# Side-chain recognition on a bacterial winged helix-turn-helix regulator

A solitary tyrosine, set among the leucines of a long helix, marked the binding site on this bacterial winged helix-turn-helix transcriptional regulator. The binder was a helical miniprotein of 69 residues. All structures and binding outcomes described here came from computational prediction, and none was measured.

Target: MRSFDIRLDTTFGALADPTRRAILAQLALGEATVMDIARPFAMSQPAVSRHLKVLEGAGLIVRRIEGTKRPCRLVPGALDAVDDWLRQLRAGLEANYDRLDALLAAPRPN

Starting binder: SDEEDEEIARLIESSEVILELDEGAYEYLDEGGIFDDFLKNFSKEELEELINEARSKIAEYKAEFAARQ

Modelled complex:
Amino acid sequence: MRSFDIRLDTTFGALADPTRRAILAQLALGEATVMDIARPFAMSQPAVSRHLKVLEGAGLIVRRIEGTKRPCRLVPGALDAVDDWLRQLRAGLEANYDRLDALLAAPRPN
Amino acid sequence: SDEEDEEIARLIESSEVILELDEGAYEYLDEGGIFDDFLKNFSKEELEELINEARSKIAEYKAEFAARQ
Repeated sequence: MRSFDIRLDTTFGALADPTRRAILAQLALGEATVMDIARPFAMSQPAVSRHLKVLEGAGLIVRRIEGTKRPCRLVPGALDAVDDWLRQLRAGLEANYDRLDALLAAPRPN
Repeated sequence: SDEEDEEIARLIESSEVILELDEGAYEYLDEGGIFDDFLKNFSKEELEELINEARSKIAEYKAEFAARQ
């Protein structure tokens, strides 16, 4: 539970910025370098690098070395914790509905 | 009973918290097409349906609880 919560916190922290979400959407289309990402967002390379460090720290992307370039790519299955968390929330709602249904249908005094 | 009323209130509150979390997750995950590329067990449509159902059921439970008072 606690390590799942820490990983989930890190993941949502990484996703809490619209620029980082757009970067992930671009990486879904293929590998990209810092320069490839910075150009369409009209951002400096240091600003993009800070976003990429957050995504990398959350385990959502990895980098590799290709000559003088360091292309980034998505980590497959990186959002499995989010899937698991959403499934738990659904189960929680269903359990709440079952209990509420029972309580609100409580027997009459007689 | 007072115990049952307290439990109903807690369950409604718990359900409202879960709805807020689902709504927040939907907002973050919808942008940029992230649903289609990354989530294995949840589609955008499934989360929308869950949110819409929760809104309707919570409203119903709150009305029933209020009538019980």

The binder's first helix lay along the target's long helix from W85 to L104, and its third helix met the tyrosine, Y97. The segment between them reached target R21, L74 and D83. Each variant was made from the best design so far and compared with it. All substitutions refer to the binder.

1. N41V, F42E and E64D gave far lower predicted affinity, with no reliable pose. In the loop after the second helix, binder N41 had rested on target D83, and F42 on target L86, R87 and R90. Glutamate may have been a poor replacement for a ring so near a leucine and an aspartate, though the shortened third-helix residue 64, previously against target L104, could also have mattered.

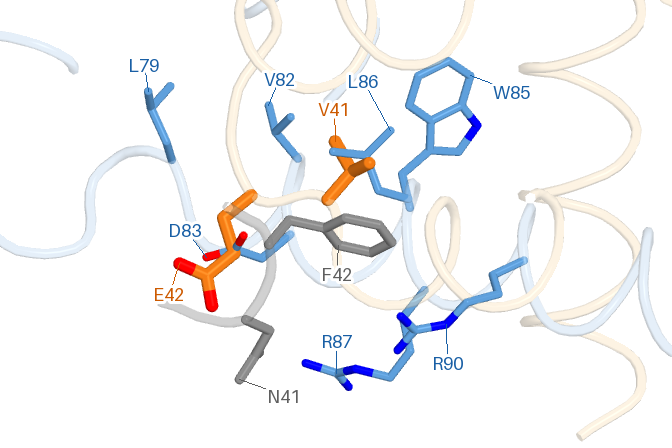
F42E and N41V laid onto the earlier pose near target D83, L86, R87 and R90, with old side chains gray, new ones orange and target residues blue. Here and below, any dashes link polar atoms that lie close in one sampled model; some don't hold up in repeat predictions, and the text doesn't count them.

2. With L11I, E31K and F42N, predicted affinity was essentially unchanged, and the starting design stayed. In the first helix, I11 kept leucine's contacts with target N96, R99 and L100. Binder K31 gave up the loop's salt bridge to target R21, while N42 hydrogen-bonded to target D83 and R90. These new bonds may have offset the losses, and the ring at 42 appeared replaceable.

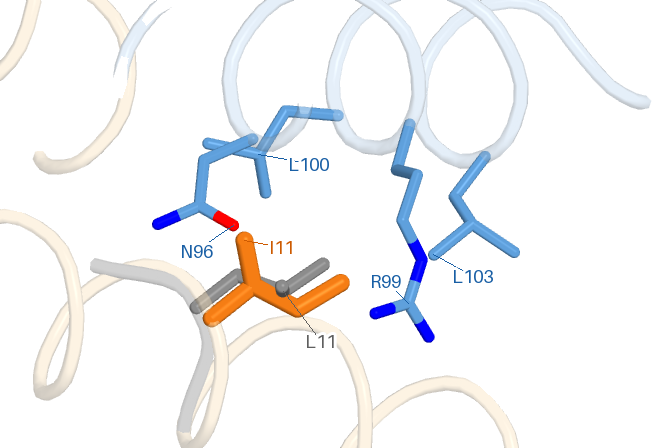
L11I beside target N96, R99, L100 and L103.

3. The variant carrying E7L, I18Y and Y61H was far inferior by the score and could not be placed with confidence. In the first helix, E7 had formed a salt bridge with target R99, and I18 had fitted against target L89, G92 and L93. In the third, Y61 had packed against target Y97, L100 and L104 and hydrogen-bonded to D101 and the Y97 backbone. Disturbing any of these could explain the decline.

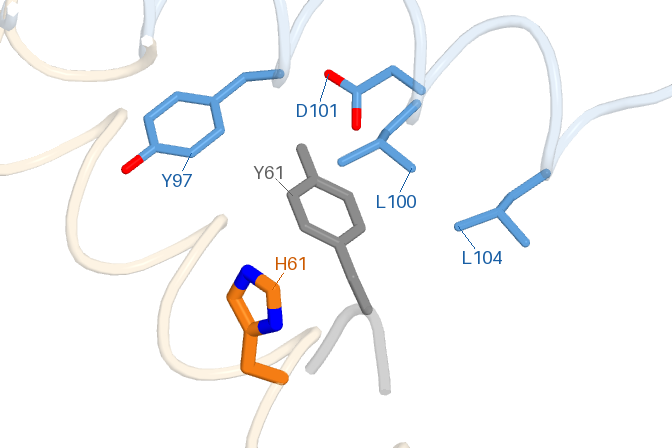
Y61H laid onto the earlier pose near target Y97, L100, D101 and L104.

4. Predicted affinity was much lower after I8N, K57Y, Y61F and E64Q, and no dependable pose emerged. Binder I8 had nestled among target L100, L103 and L104, an unpromising place for a polar amide, and K57 had lain against target Y97. Phenylalanine kept the ring at 61 but lacked its hydrogen-bonding hydroxyl. The individual costs could not be separated.

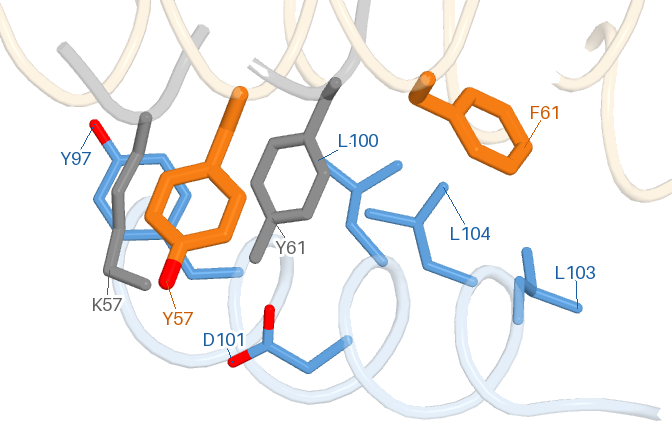
Y61F and K57Y with target Y97, L100, D101 and L104.

5. S15T, Y28F and Y61T made a design that was inferior by the score. In the first helix, T15 retained a hydrogen bond to target N96, and F28 still met target F12 and A16 while adding L15. Binder T61 touched target L100 and L104 but lost tyrosine's contacts with Y97 and D101. Its short reach was the likeliest cause.

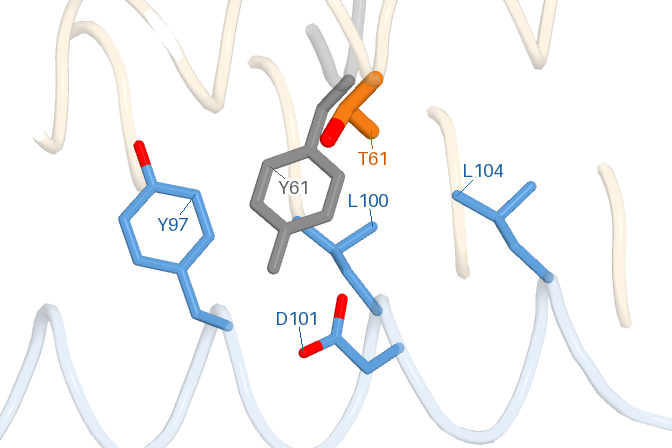
Y61T facing target Y97, L100, D101 and L104.

6. Combining I8L, Y61R, E64L and R68F left predicted affinity far lower and the pose uncertain. Binder R68, near the end of the third helix, had only grazed the target, and position 8 stayed hydrophobic. Suspicion therefore fell on arginine at 61, which could in principle pair with target D101 but offered the neighboring leucines no aromatic ring.

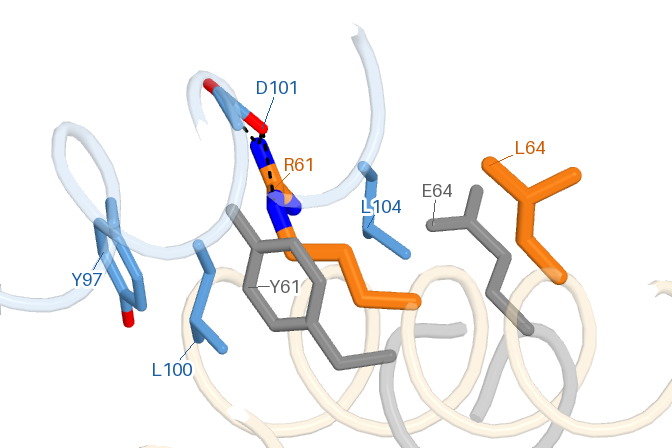
Y61R and E64L near target Y97, L100, D101 and L104.

7. For I8M, L21Y, L39H and E53W, predicted affinity was lower. Binder M8 kept the same leucine partners, Y21 stayed on target W85 and L89, and W53 added third-helix packing against target L93, E94 and Y97. In the loop, however, H39 let go of target D83, and binder K40 lost its backbone hydrogen bond there. The loosened loop may have outweighed the added packing.

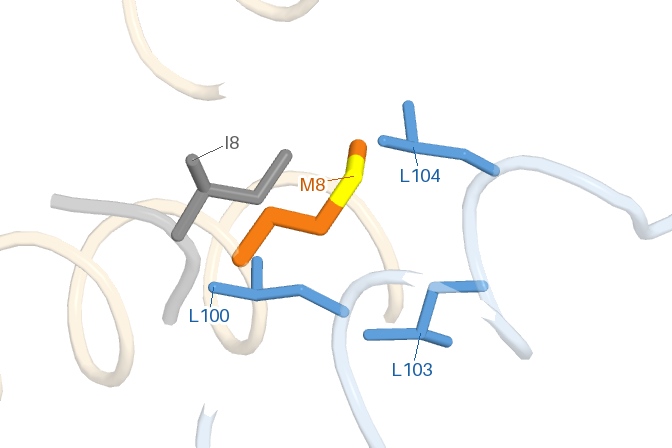
I8M among target L100, L103 and L104.

8. S15N, E31S, G32E and D37K gave higher predicted affinity, and this variant became the best design so far. Binder N15 preserved the hydrogen bond to target N96 and also packed against it and L93. In the first loop, S31 replaced the salt bridge to target R21 with a hydrogen bond, while E32 settled against R21 and A22. From the second helix, K37 reached target A28. The gain probably reflected broader contact, although the K40 backbone bond was lost here too.

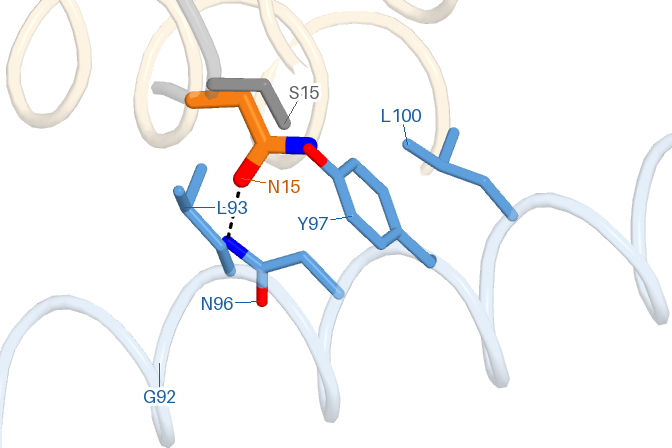
S15N beside target L93, N96 and Y97.

9. N15Y, L39R and F42E were far inferior by the score, yielding no trustworthy pose. Tyrosine may have been too bulky for the spot beside target L93 and N96, where only small polar residues had been seen to fit. Binder L39 had rested on target D83, and the neighboring glutamate at 42 again accompanied a steep decline, though never as a lone substitution.

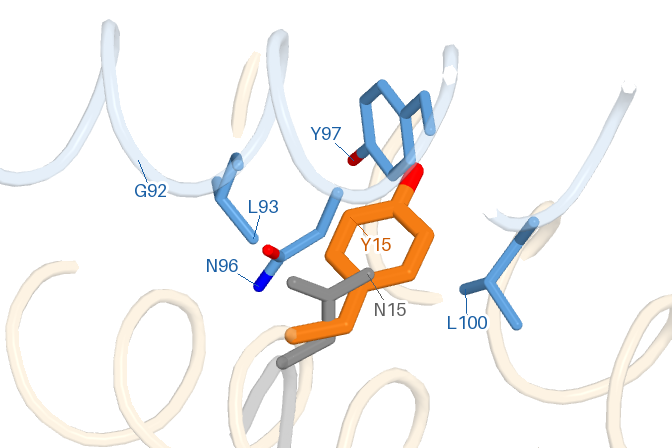
N15Y laid onto the earlier pose near target G92, L93, N96 and Y97.

10. Predicted affinity was far lower with L11D, K40Y, E64M and F65I, and the binder found no convincing position. Aspartate put a charge where L11 had covered target L100 and parts of N96 and R99, while tyrosine removed the salt bridge from K40 to target D80. Either seemed costlier than the third-helix substitutions beside target L104.

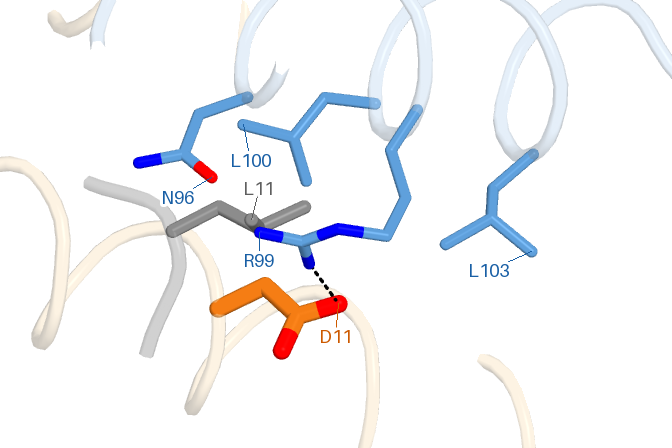
L11D near target N96, R99, L100 and L103.

11. L21Q, G24M and L50I proved superior by the score and were carried forward. In the first helix, Q21 maintained packing on target W85 and L89, and M24 reached target F12 and W85, where glycine had made no lasting contact. A flexible hydrophobic side chain plausibly suited these aromatic rings. In the third helix, I50 kept target R90 but released L93, while binder E46 gained a salt bridge to R90.

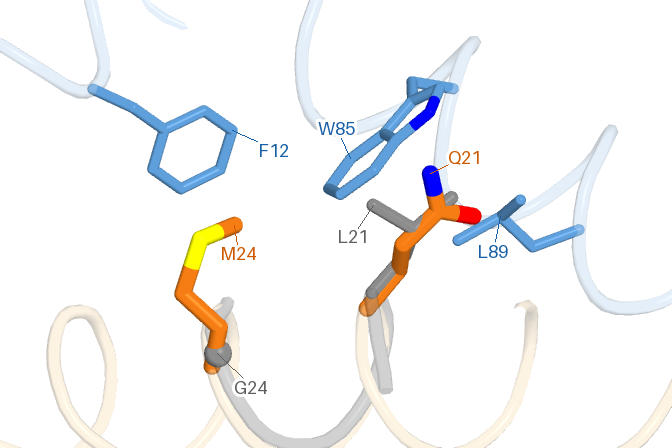
L21Q and G24M against target F12, W85 and L89.

12. Q21E, E32Q, N41L and R68K brought much lower predicted affinity. Binder E21 withdrew from target W85 and L89, and M24 lost target F12. Because leucine, tyrosine and glutamine had all packed at 21, the charge was a likely culprit. Binder L41 also forfeited a hydrogen bond to target D83, Q32 shifted toward target A16, and K68 made new backbone contacts at target L104 and R108.

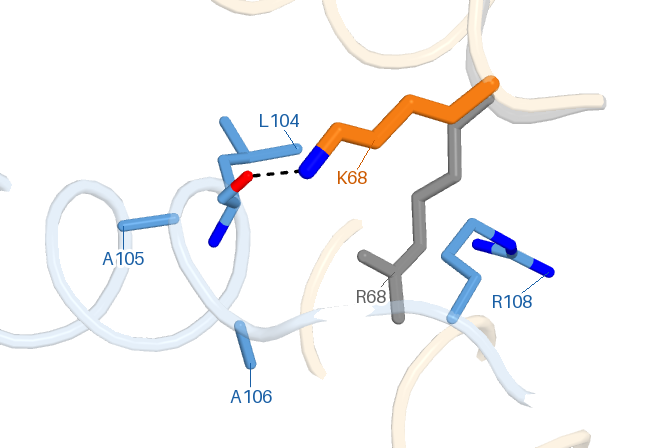
R68K near target L104, A106 and R108, with the old binder laid onto the new pose.

13. The set D22F, M24A, E32G and F35L was inferior by the score. Binder F22 spread from the first helix over target L86, L89, R90 and L93, but A24 lost target F12 and W85, and G32 lost target R21 and A22. In the second helix, L35 gave up a marginal touch on target L86. The new ring apparently failed to compensate for the trimmed side chains.

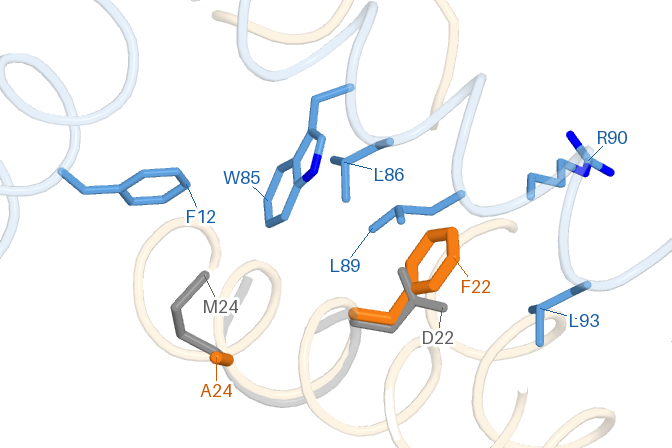
D22F and M24A with target F12, W85, L86, L89, R90 and L93.

14. I50V, E64A and F65W left predicted affinity about level and were not retained. Binder V50 still met target R90, A64 still packed against target L104, and W65 only brushed that leucine, as phenylalanine had. Side-chain size seemed to matter little across these third-helix substitutions.

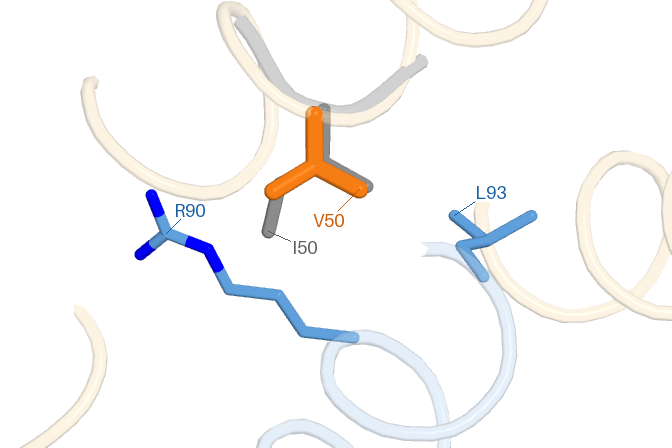
I50V beside target R90 and L93.

15. Predicted affinity was lower for L11I, L29A and E32T. Binder I11 kept its partners, although E4 and E7 lost packing on the target, as in variant 2. Since that variant had held level, the other substitutions were likelier causes. At the end of the first helix, A29 lost light contacts with target L15, L79, V82 and L86, while T32 kept target R21 but lost A22.

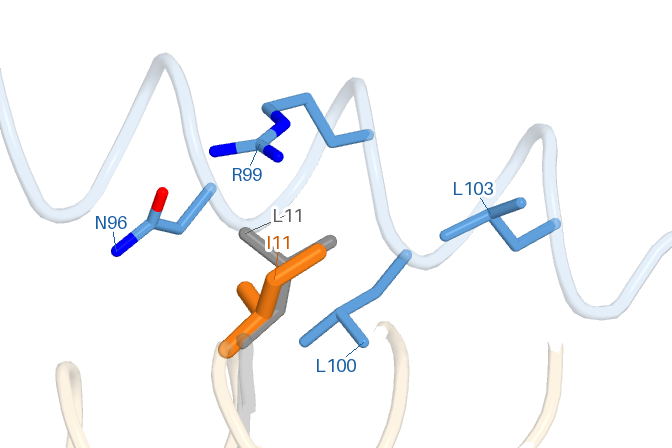
L11I alongside target N96, R99, L100 and L103.

16. F35A, F38L and E64A gave higher predicted affinity and were kept. Binder A35 made no steady contact, L38 held target L74 and L79 but released L24, and A64 remained on target L104. Elsewhere, binder A25, L29 and K37 gained packing on target W85, V82 and A25, respectively. Removing bulky rings from the second helix may have let their neighbors settle closer.

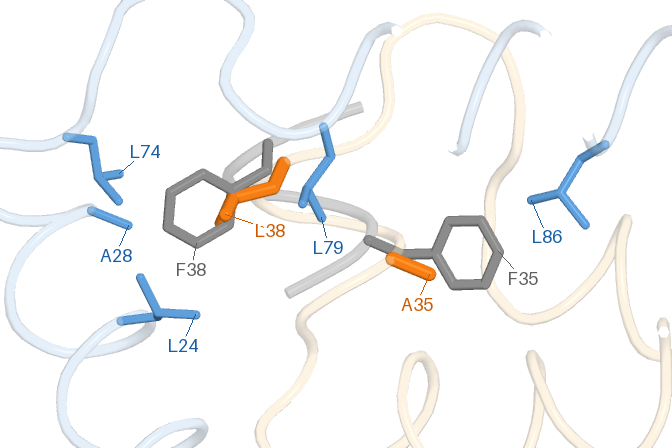
F38L and F35A near target L24, A28, L74, L79 and L86.

Variant 16 was the best design overall, with a confidently modelled interface and far higher predicted affinity than the start. It accumulated the substitutions of variants 8, 11 and 16.

Final binder: SDEEDEEIARLIESNEVILEQDEMAYEYLDSEGIADKLLKNFSKEELEEIINEARSKIAEYKAAFAARQ

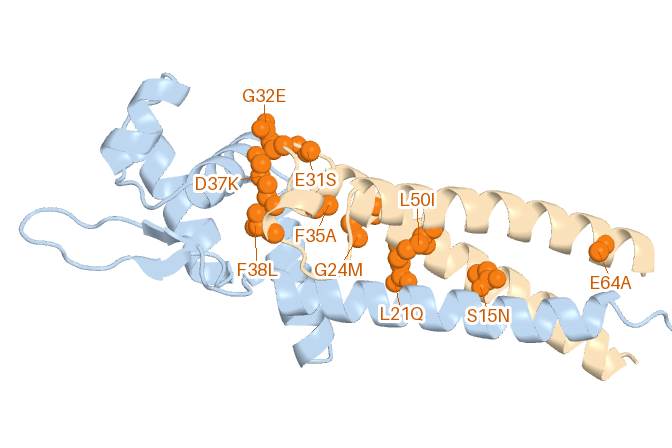
The final complex, with the target pale blue, the binder pale orange and side chains that differ from the start shown as orange spheres.

Because substitutions always came in groups, the preferences drawn from them remained inferences. Along the target's long helix, the predictions favored hydrophobic binder residues at 8, 11 and 18, a small hydrogen-bonding residue at 15 facing target N96, and tyrosine at 61 bridging target Y97 and D101. Around target F12 and W85, they favored an uncharged residue at binder position 21 and methionine at 24. Binder S31 and E32 suited target R21, the compact pair A35 and L38 suited the second helix, and L39, K40, N41 and F42 held the region around target D80 and D83. Alanine sufficed at binder position 64. The predictions argued against acidic residues at binder positions 11, 21 and 42, a bulky ring at 15, and every tested replacement of Y61 or E32.